Target, a SAF domain-containing protein from unclassified Candidatus Rokubacteria: MAAVLHLLKGADVSLPLTVIAQEVRAGDDVTVALLPGAPTPAALPAGVLVRRVGADLSCGQLLDLVFAADRVVTW

Starting binder, a 123-residue nanobody: EVQLVESGGGLVQAGGSLRLFCAASGFPPGAFLDSWLRQAPGKRREWVALILPDGTTVYADSVKDRFTISRDNAKNTVSLQMNSLKPEDTAIYFCARREVVVGPETGPTYDYWGQGTQVTVSS

The site comprised a helix, a strand and neighbouring loops of the target. Binder Leu33, Trp47, Leu50, Ala96 and Trp113 covered the helix around target Leu63, Val66 and Phe67. CDR3 paired with the strand backbone at target Val72 and Thr74, while Asp54 in CDR2 formed a salt bridge with target Lys9. All structures and binding effects were calculated rather than measured. Each design was compared with the baseline, the best sequence up to that point.

## Design 1: L33I, T109I

The L33I/T109I variant was predicted to bind about as well as the starting nanobody, which remained the baseline. Ile33 in CDR1 rested on target Val66, as leucine had. Ile109 in CDR3 made closer contact with target Asp70 and Arg71, but binder Val101 lost its packing against that arginine, so gains and losses may have cancelled.

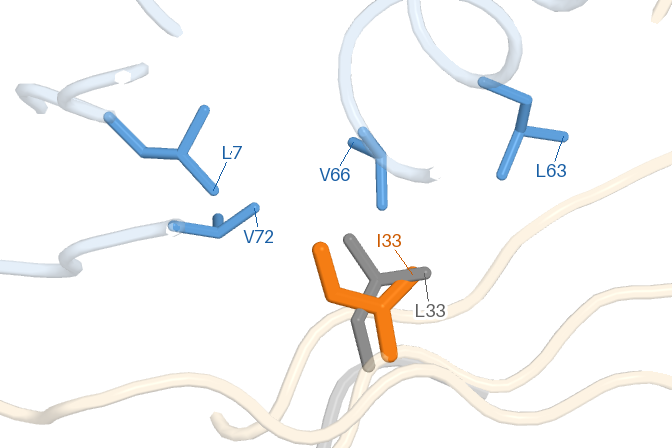
L33I near target Leu63 and Val66, with the old side chain gray, the new one orange and target residues blue. Throughout, dashed lines are the polar contacts of just the one model drawn; a bond that most other predictions lack is treated as absent in the text.

## Design 2: V100I, V101Y, D111G

Introducing V100I, V101Y and D111G into CDR3 increased the predicted affinity, and all three were carried forward. Ile100 still lay against target Val72 and Thr74. Tyr101 kept the backbone hydrogen bonds to those residues and the contact with target Val73, though not with Arg71. Gly111 largely gave up contact with target Phe67. More hydrophobic bulk on the strand, or removal of a charge beside an aromatic ring, could have helped, but no change was tested alone.

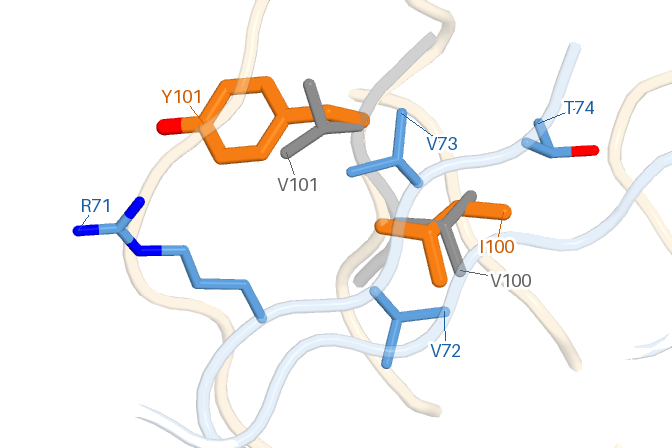
V100I and V101Y beside target Arg71 to Thr74.

## Design 3: V102D, G107L, P108M

If V102D, G107L and P108M were made in CDR3, binding would be expected to suffer, so the baseline stood. Val102 had packed against target Thr74, whereas aspartate only grazed it. Leu107 remained peripheral, and Met108 gained contact with target Asp70. Trading nonpolar packing for a charge at 102 was one possible cause.

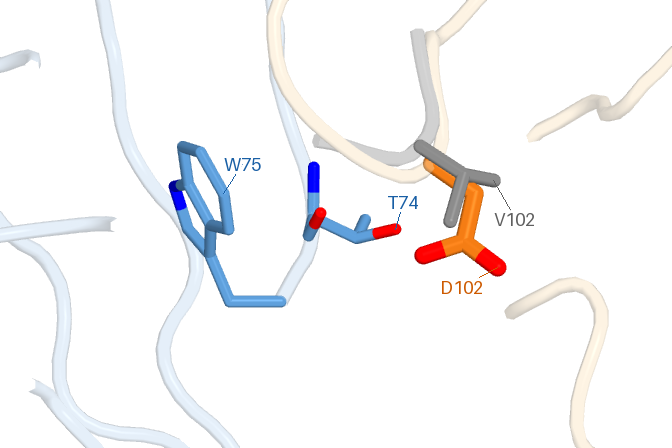
V102D with target Thr74 and Trp75.

## Design 4: G107W

Relative to the baseline, G107W made the modelled interaction far weaker and was dropped. Glycine and tryptophan both merely brushed target Arg71, so the contacts did not explain the loss. This part of CDR3 may need a small residue to adopt its bound shape.

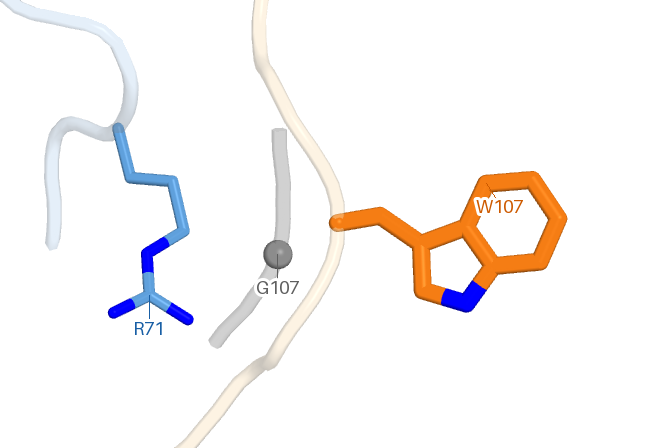
G107W next to target Arg71.

## Design 5: G107A, T109S, G111Q

In the G107A/T109S/G111Q variant, predicted recognition of the target roughly equalled that of the baseline, which was retained. Ala107 stayed at the margin, and Ser109 preserved threonine's hydrogen bonds to the backbone of target Asp70 and Val72. Gln111 added packing and a hydrogen bond to target Phe67, without net benefit in this combination.

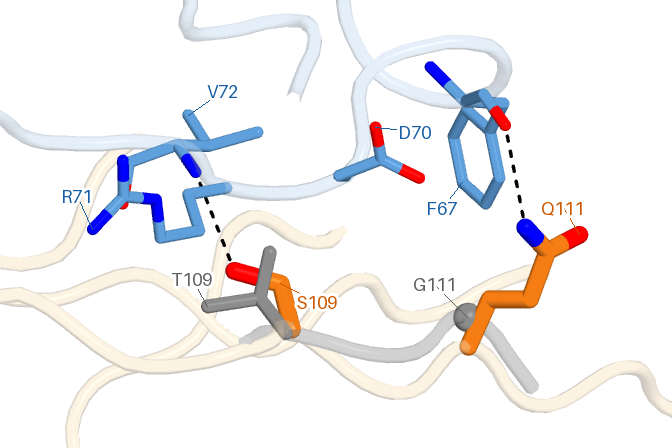
T109S and G111Q with target Phe67, Asp70, Arg71 and Val72.

## Design 6: Y59P, R98Y, T106H

Mutant Y59P/R98Y/T106H showed greatly diminished binding in the prediction and was set aside. Arg98 in CDR3 had donated hydrogen bonds to the target backbone at Val66, Ala69 and Asp70, where the helix ends. Tyr98 retained packing on the helix but made none of these bonds. Exposed carbonyls at a helix end suit a positive side chain, making this the likeliest cause, although the peripheral Pro59 and His106 could have contributed.

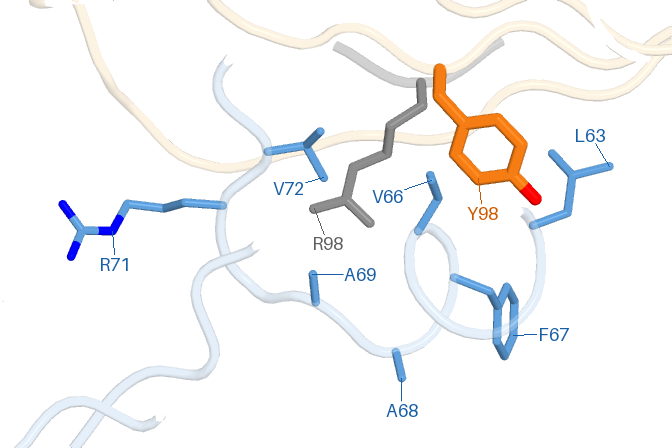
R98Y among target Val66, Phe67, Ala69 and Val72.

## Design 7: L52A, T109P

The L52A/T109P variant was predicted to bind less well and was not kept. Shortening Leu52 in CDR2 removed its hydrophobic contact with target Leu35. Pro109, which has neither an amide hydrogen nor a hydroxyl, leaned on target Asp70 but lost the hydrogen bonds to Asp70 and Val72. Either loss could account for the result.

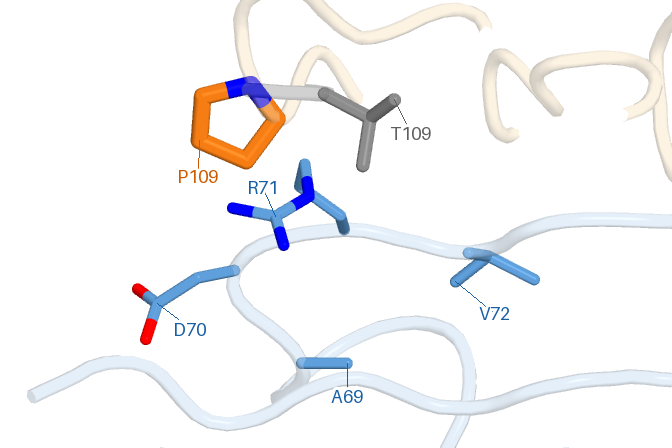
T109P beside target Ala69 to Val72.

## Design 8: E99R

Introducing E99R into CDR3 raised the computed affinity, giving a new baseline. Glu99 had scarcely reached target Val72, and Arg99 had no persistent target contact, so the benefit was presumably indirect, through charge or loop conformation. Elsewhere, binder Leu52 gained contact with target Leu7, Thr109 moved a hydrogen bond from target Val72 to Ala69, and Arg98 lost its bond to target Asp70.

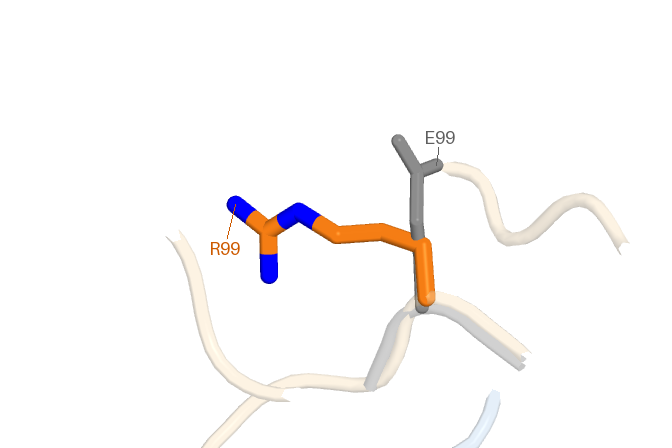
E99R, with no target residue near enough to be shown.

## Design 9: R98K, E105G

With R98K and E105G in CDR3, binding was expected to improve, and both entered the baseline. Lys98 kept the positive charge and the hydrogen bonds to the backbone of target Val66 and Ala69, losing that to Phe67 but adding packing on Val72. Glu105 had only skimmed target Val73, whereas the Gly105 backbone bonded to target Arg71. Binder Tyr101 also settled against that arginine. Glycine may have let the loop fit more closely, but the two effects were not separated.

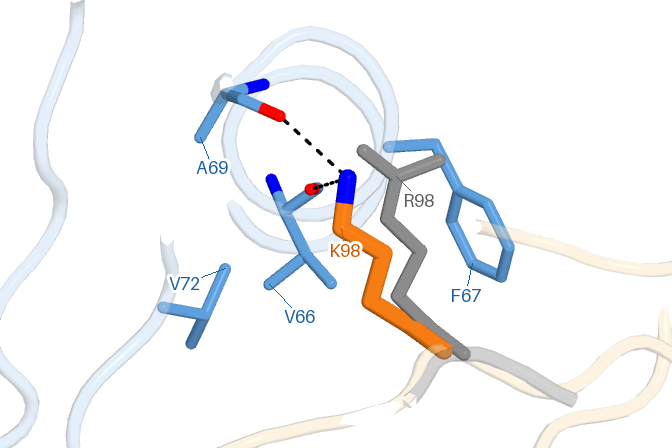
R98K with target Val66, Phe67, Ala69 and Val72.

## Design 10: V102I, T109N

Relative to the baseline, V102I and T109N made the predicted interaction neither clearly stronger nor weaker, and were not adopted. Ile102 touched target Thr74 less than valine had. Asn109 reproduced threonine's contacts with target Asp70, Arg71 and Val72, suggesting that several small polar residues can serve here.

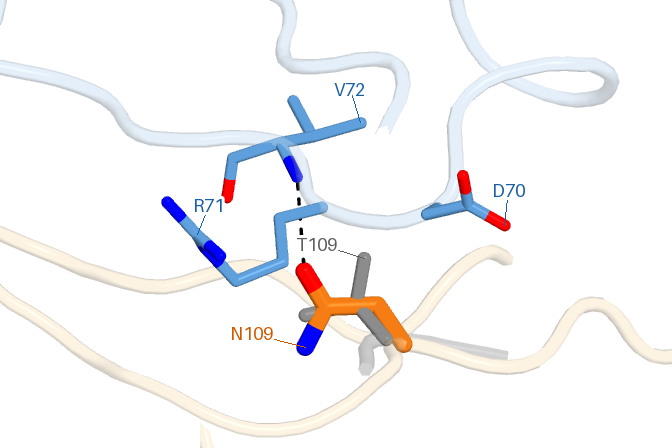
T109N against target Asp70, Arg71 and Val72.

## Design 11: L50V, V58G, Y101S

In the L50V/V58G/Y101S variant, modelled recognition was far poorer, and the baseline stood. In CDR2, Val50 no longer reached target Leu62, and Gly58 gave up valine's packing on target Pro36, Val53 and Cys59. Ser101 maintained the strand pairing but lost target Arg71. Each change removed side-chain bulk, so the penalty probably reflected thinner packing across the site.

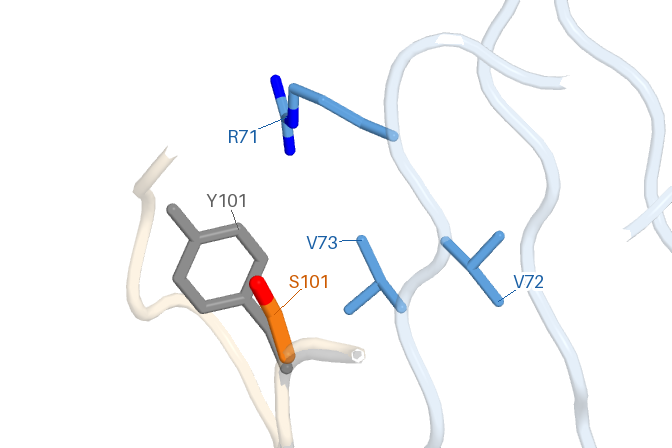
Y101S with target Arg71, Val72 and Val73.

## Design 12: V58I, Y59R, G103D

Mutant V58I/Y59R/G103D had reduced predicted binding and was discarded. Ile58 held target Val53 and Cys59 but not Pro36, and position 59 remained marginal. Asp103 in CDR3 lost glycine's backbone hydrogen bond to target Thr74, while binder Leu52 came away from target Leu7 and Leu35. Both the shortened strand pairing and the looser CDR2 may have mattered.

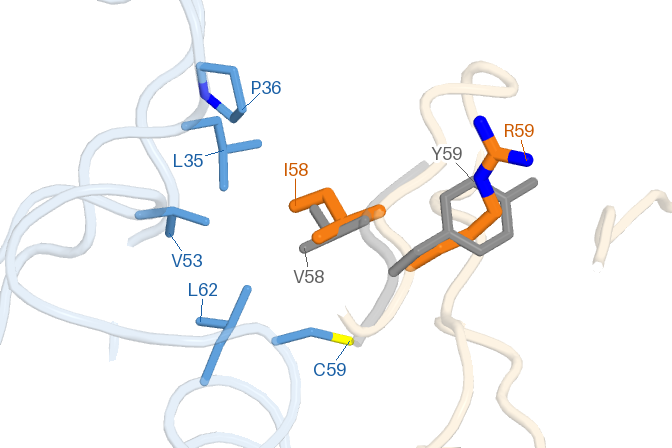
V58I and Y59R near target Pro36, Val53 and Cys59.

## Design 13: Y59R, I100F, G107P

The Y59R/I100F/G107P variant was computed to bind far worse and was not retained. Phe100 reached target Leu7 and Val66 in addition to Val72 and Thr74, but binder Thr56, Val58 and Tyr101 lost contacts with target Lys9, Val53 and Arg71, respectively. Arg59 and Pro107 hardly met the target. The larger ring may have displaced the binder, or proline may have distorted CDR3.

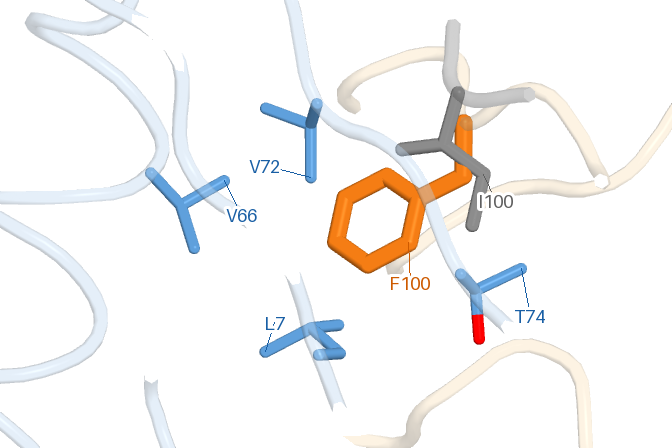
I100F among target Leu7, Val66, Val72 and Thr74.

## Design 14: L52W, K98S, G107A

Introducing L52W, K98S and G107A sharply decreased the predicted affinity, leaving the baseline in place. The variant could not be positioned reliably on the target, so its contacts were unknown. Serine was probably too short to replace Lys98 at the helix end, and tryptophan may have crowded target Leu7 and Leu35, where Leu52 had sat. Ala107 had been tolerated in design 5.

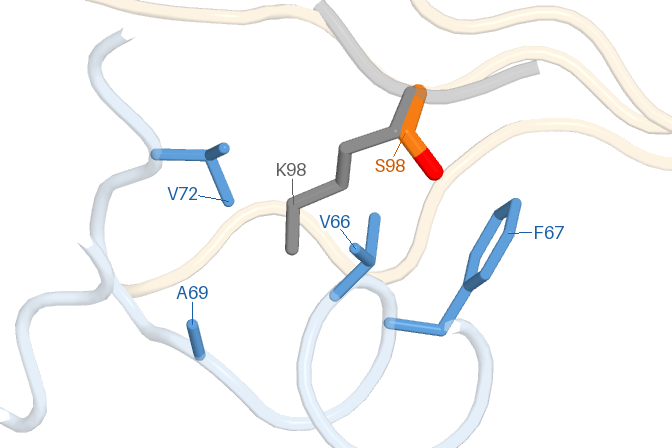
K98S, superposed on the baseline's pose, with target Val66, Phe67, Ala69 and Val72.

## Design 15: G103M

If G103M were made, binding would be expected to weaken, so glycine was kept. Like aspartate before it, Met103 lost the backbone hydrogen bond to target Thr74, and the adjacent binder Pro104 shifted from target Leu15 to Val19. The same loss with two dissimilar side chains suggested that this bond depends on a conformation favoured by glycine.

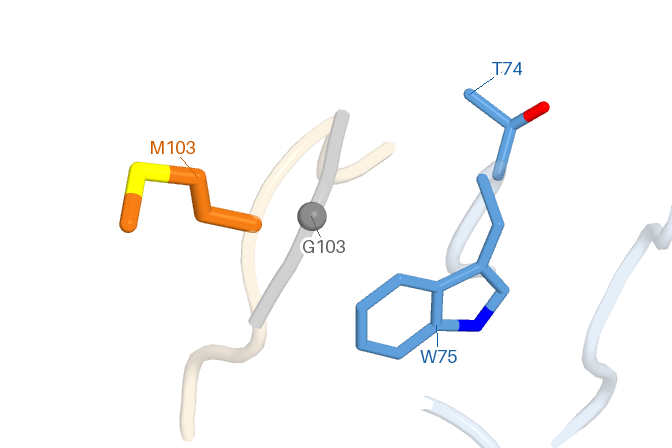
G103M beside target Thr74 and Trp75.

## Design 16: Y101R

Relative to the baseline, Y101R made the computed interaction weaker and was not adopted. Arg101 retained the strand pairing and the contact with target Val73, but target Arg71 lost both the tyrosine packing and its hydrogen bond to binder Gly105. Charge repulsion was plausible, although the same losses accompanied Ser101, so the missing ring may have been enough.

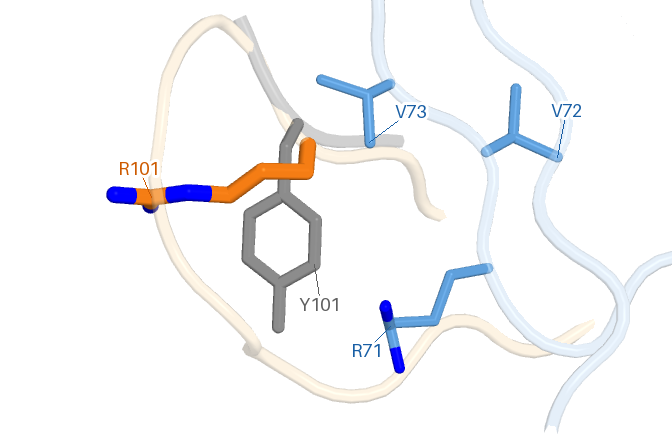
Y101R with target Arg71, Val72 and Val73.

## Overall ranking and site preferences

Design 9 ranked highest, with predicted binding far better than that of the starting nanobody. It carried R98K, E99R, V100I, V101Y, E105G and D111G.

Its sequence: EVQLVESGGGLVQAGGSLRLFCAASGFPPGAFLDSWLRQAPGKRREWVALILPDGTTVYADSVKDRFTISRDNAKNTVSLQMNSLKPEDTAIYFCARKRIYVGPGTGPTYGYWGQGTQVTVSS

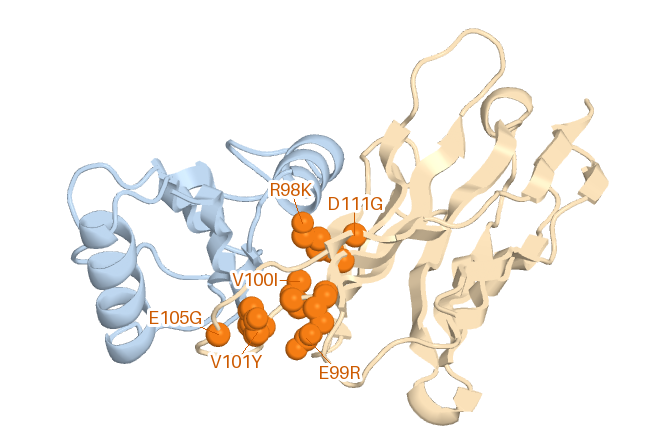
The final complex, with the target pale blue, the binder pale orange and side chains that differ from the start as orange spheres.

The predictions favoured a binder that covered the target helix with nonpolar side chains and paired CDR3 with the target strand. Binder Leu33, Trp47, Leu50, Ala96 and Trp113 supplied the cover, Leu52 and Val58 extended it to neighbouring residues, and Asp54 and Thr56 engaged target Lys9, although several of these were never varied. In CDR3, the preferred pattern was a long, positive side chain at 98 for the helix end, an aliphatic residue at 100, tyrosine at 101, a nonpolar residue at 102, glycine at 103 and a small polar residue at 109. Arginine was preferred to glutamate at 99, and Gly105 was favoured together with Lys98.

Single changes argued against tryptophan at binder position 107, methionine at 103 and arginine at 101. Combined changes argued, less directly, against removing the charge at 98, shrinking the hydrophobic residues of CDR2, or placing phenylalanine at 100, aspartate at 102 or 103, or proline at 107 or 109.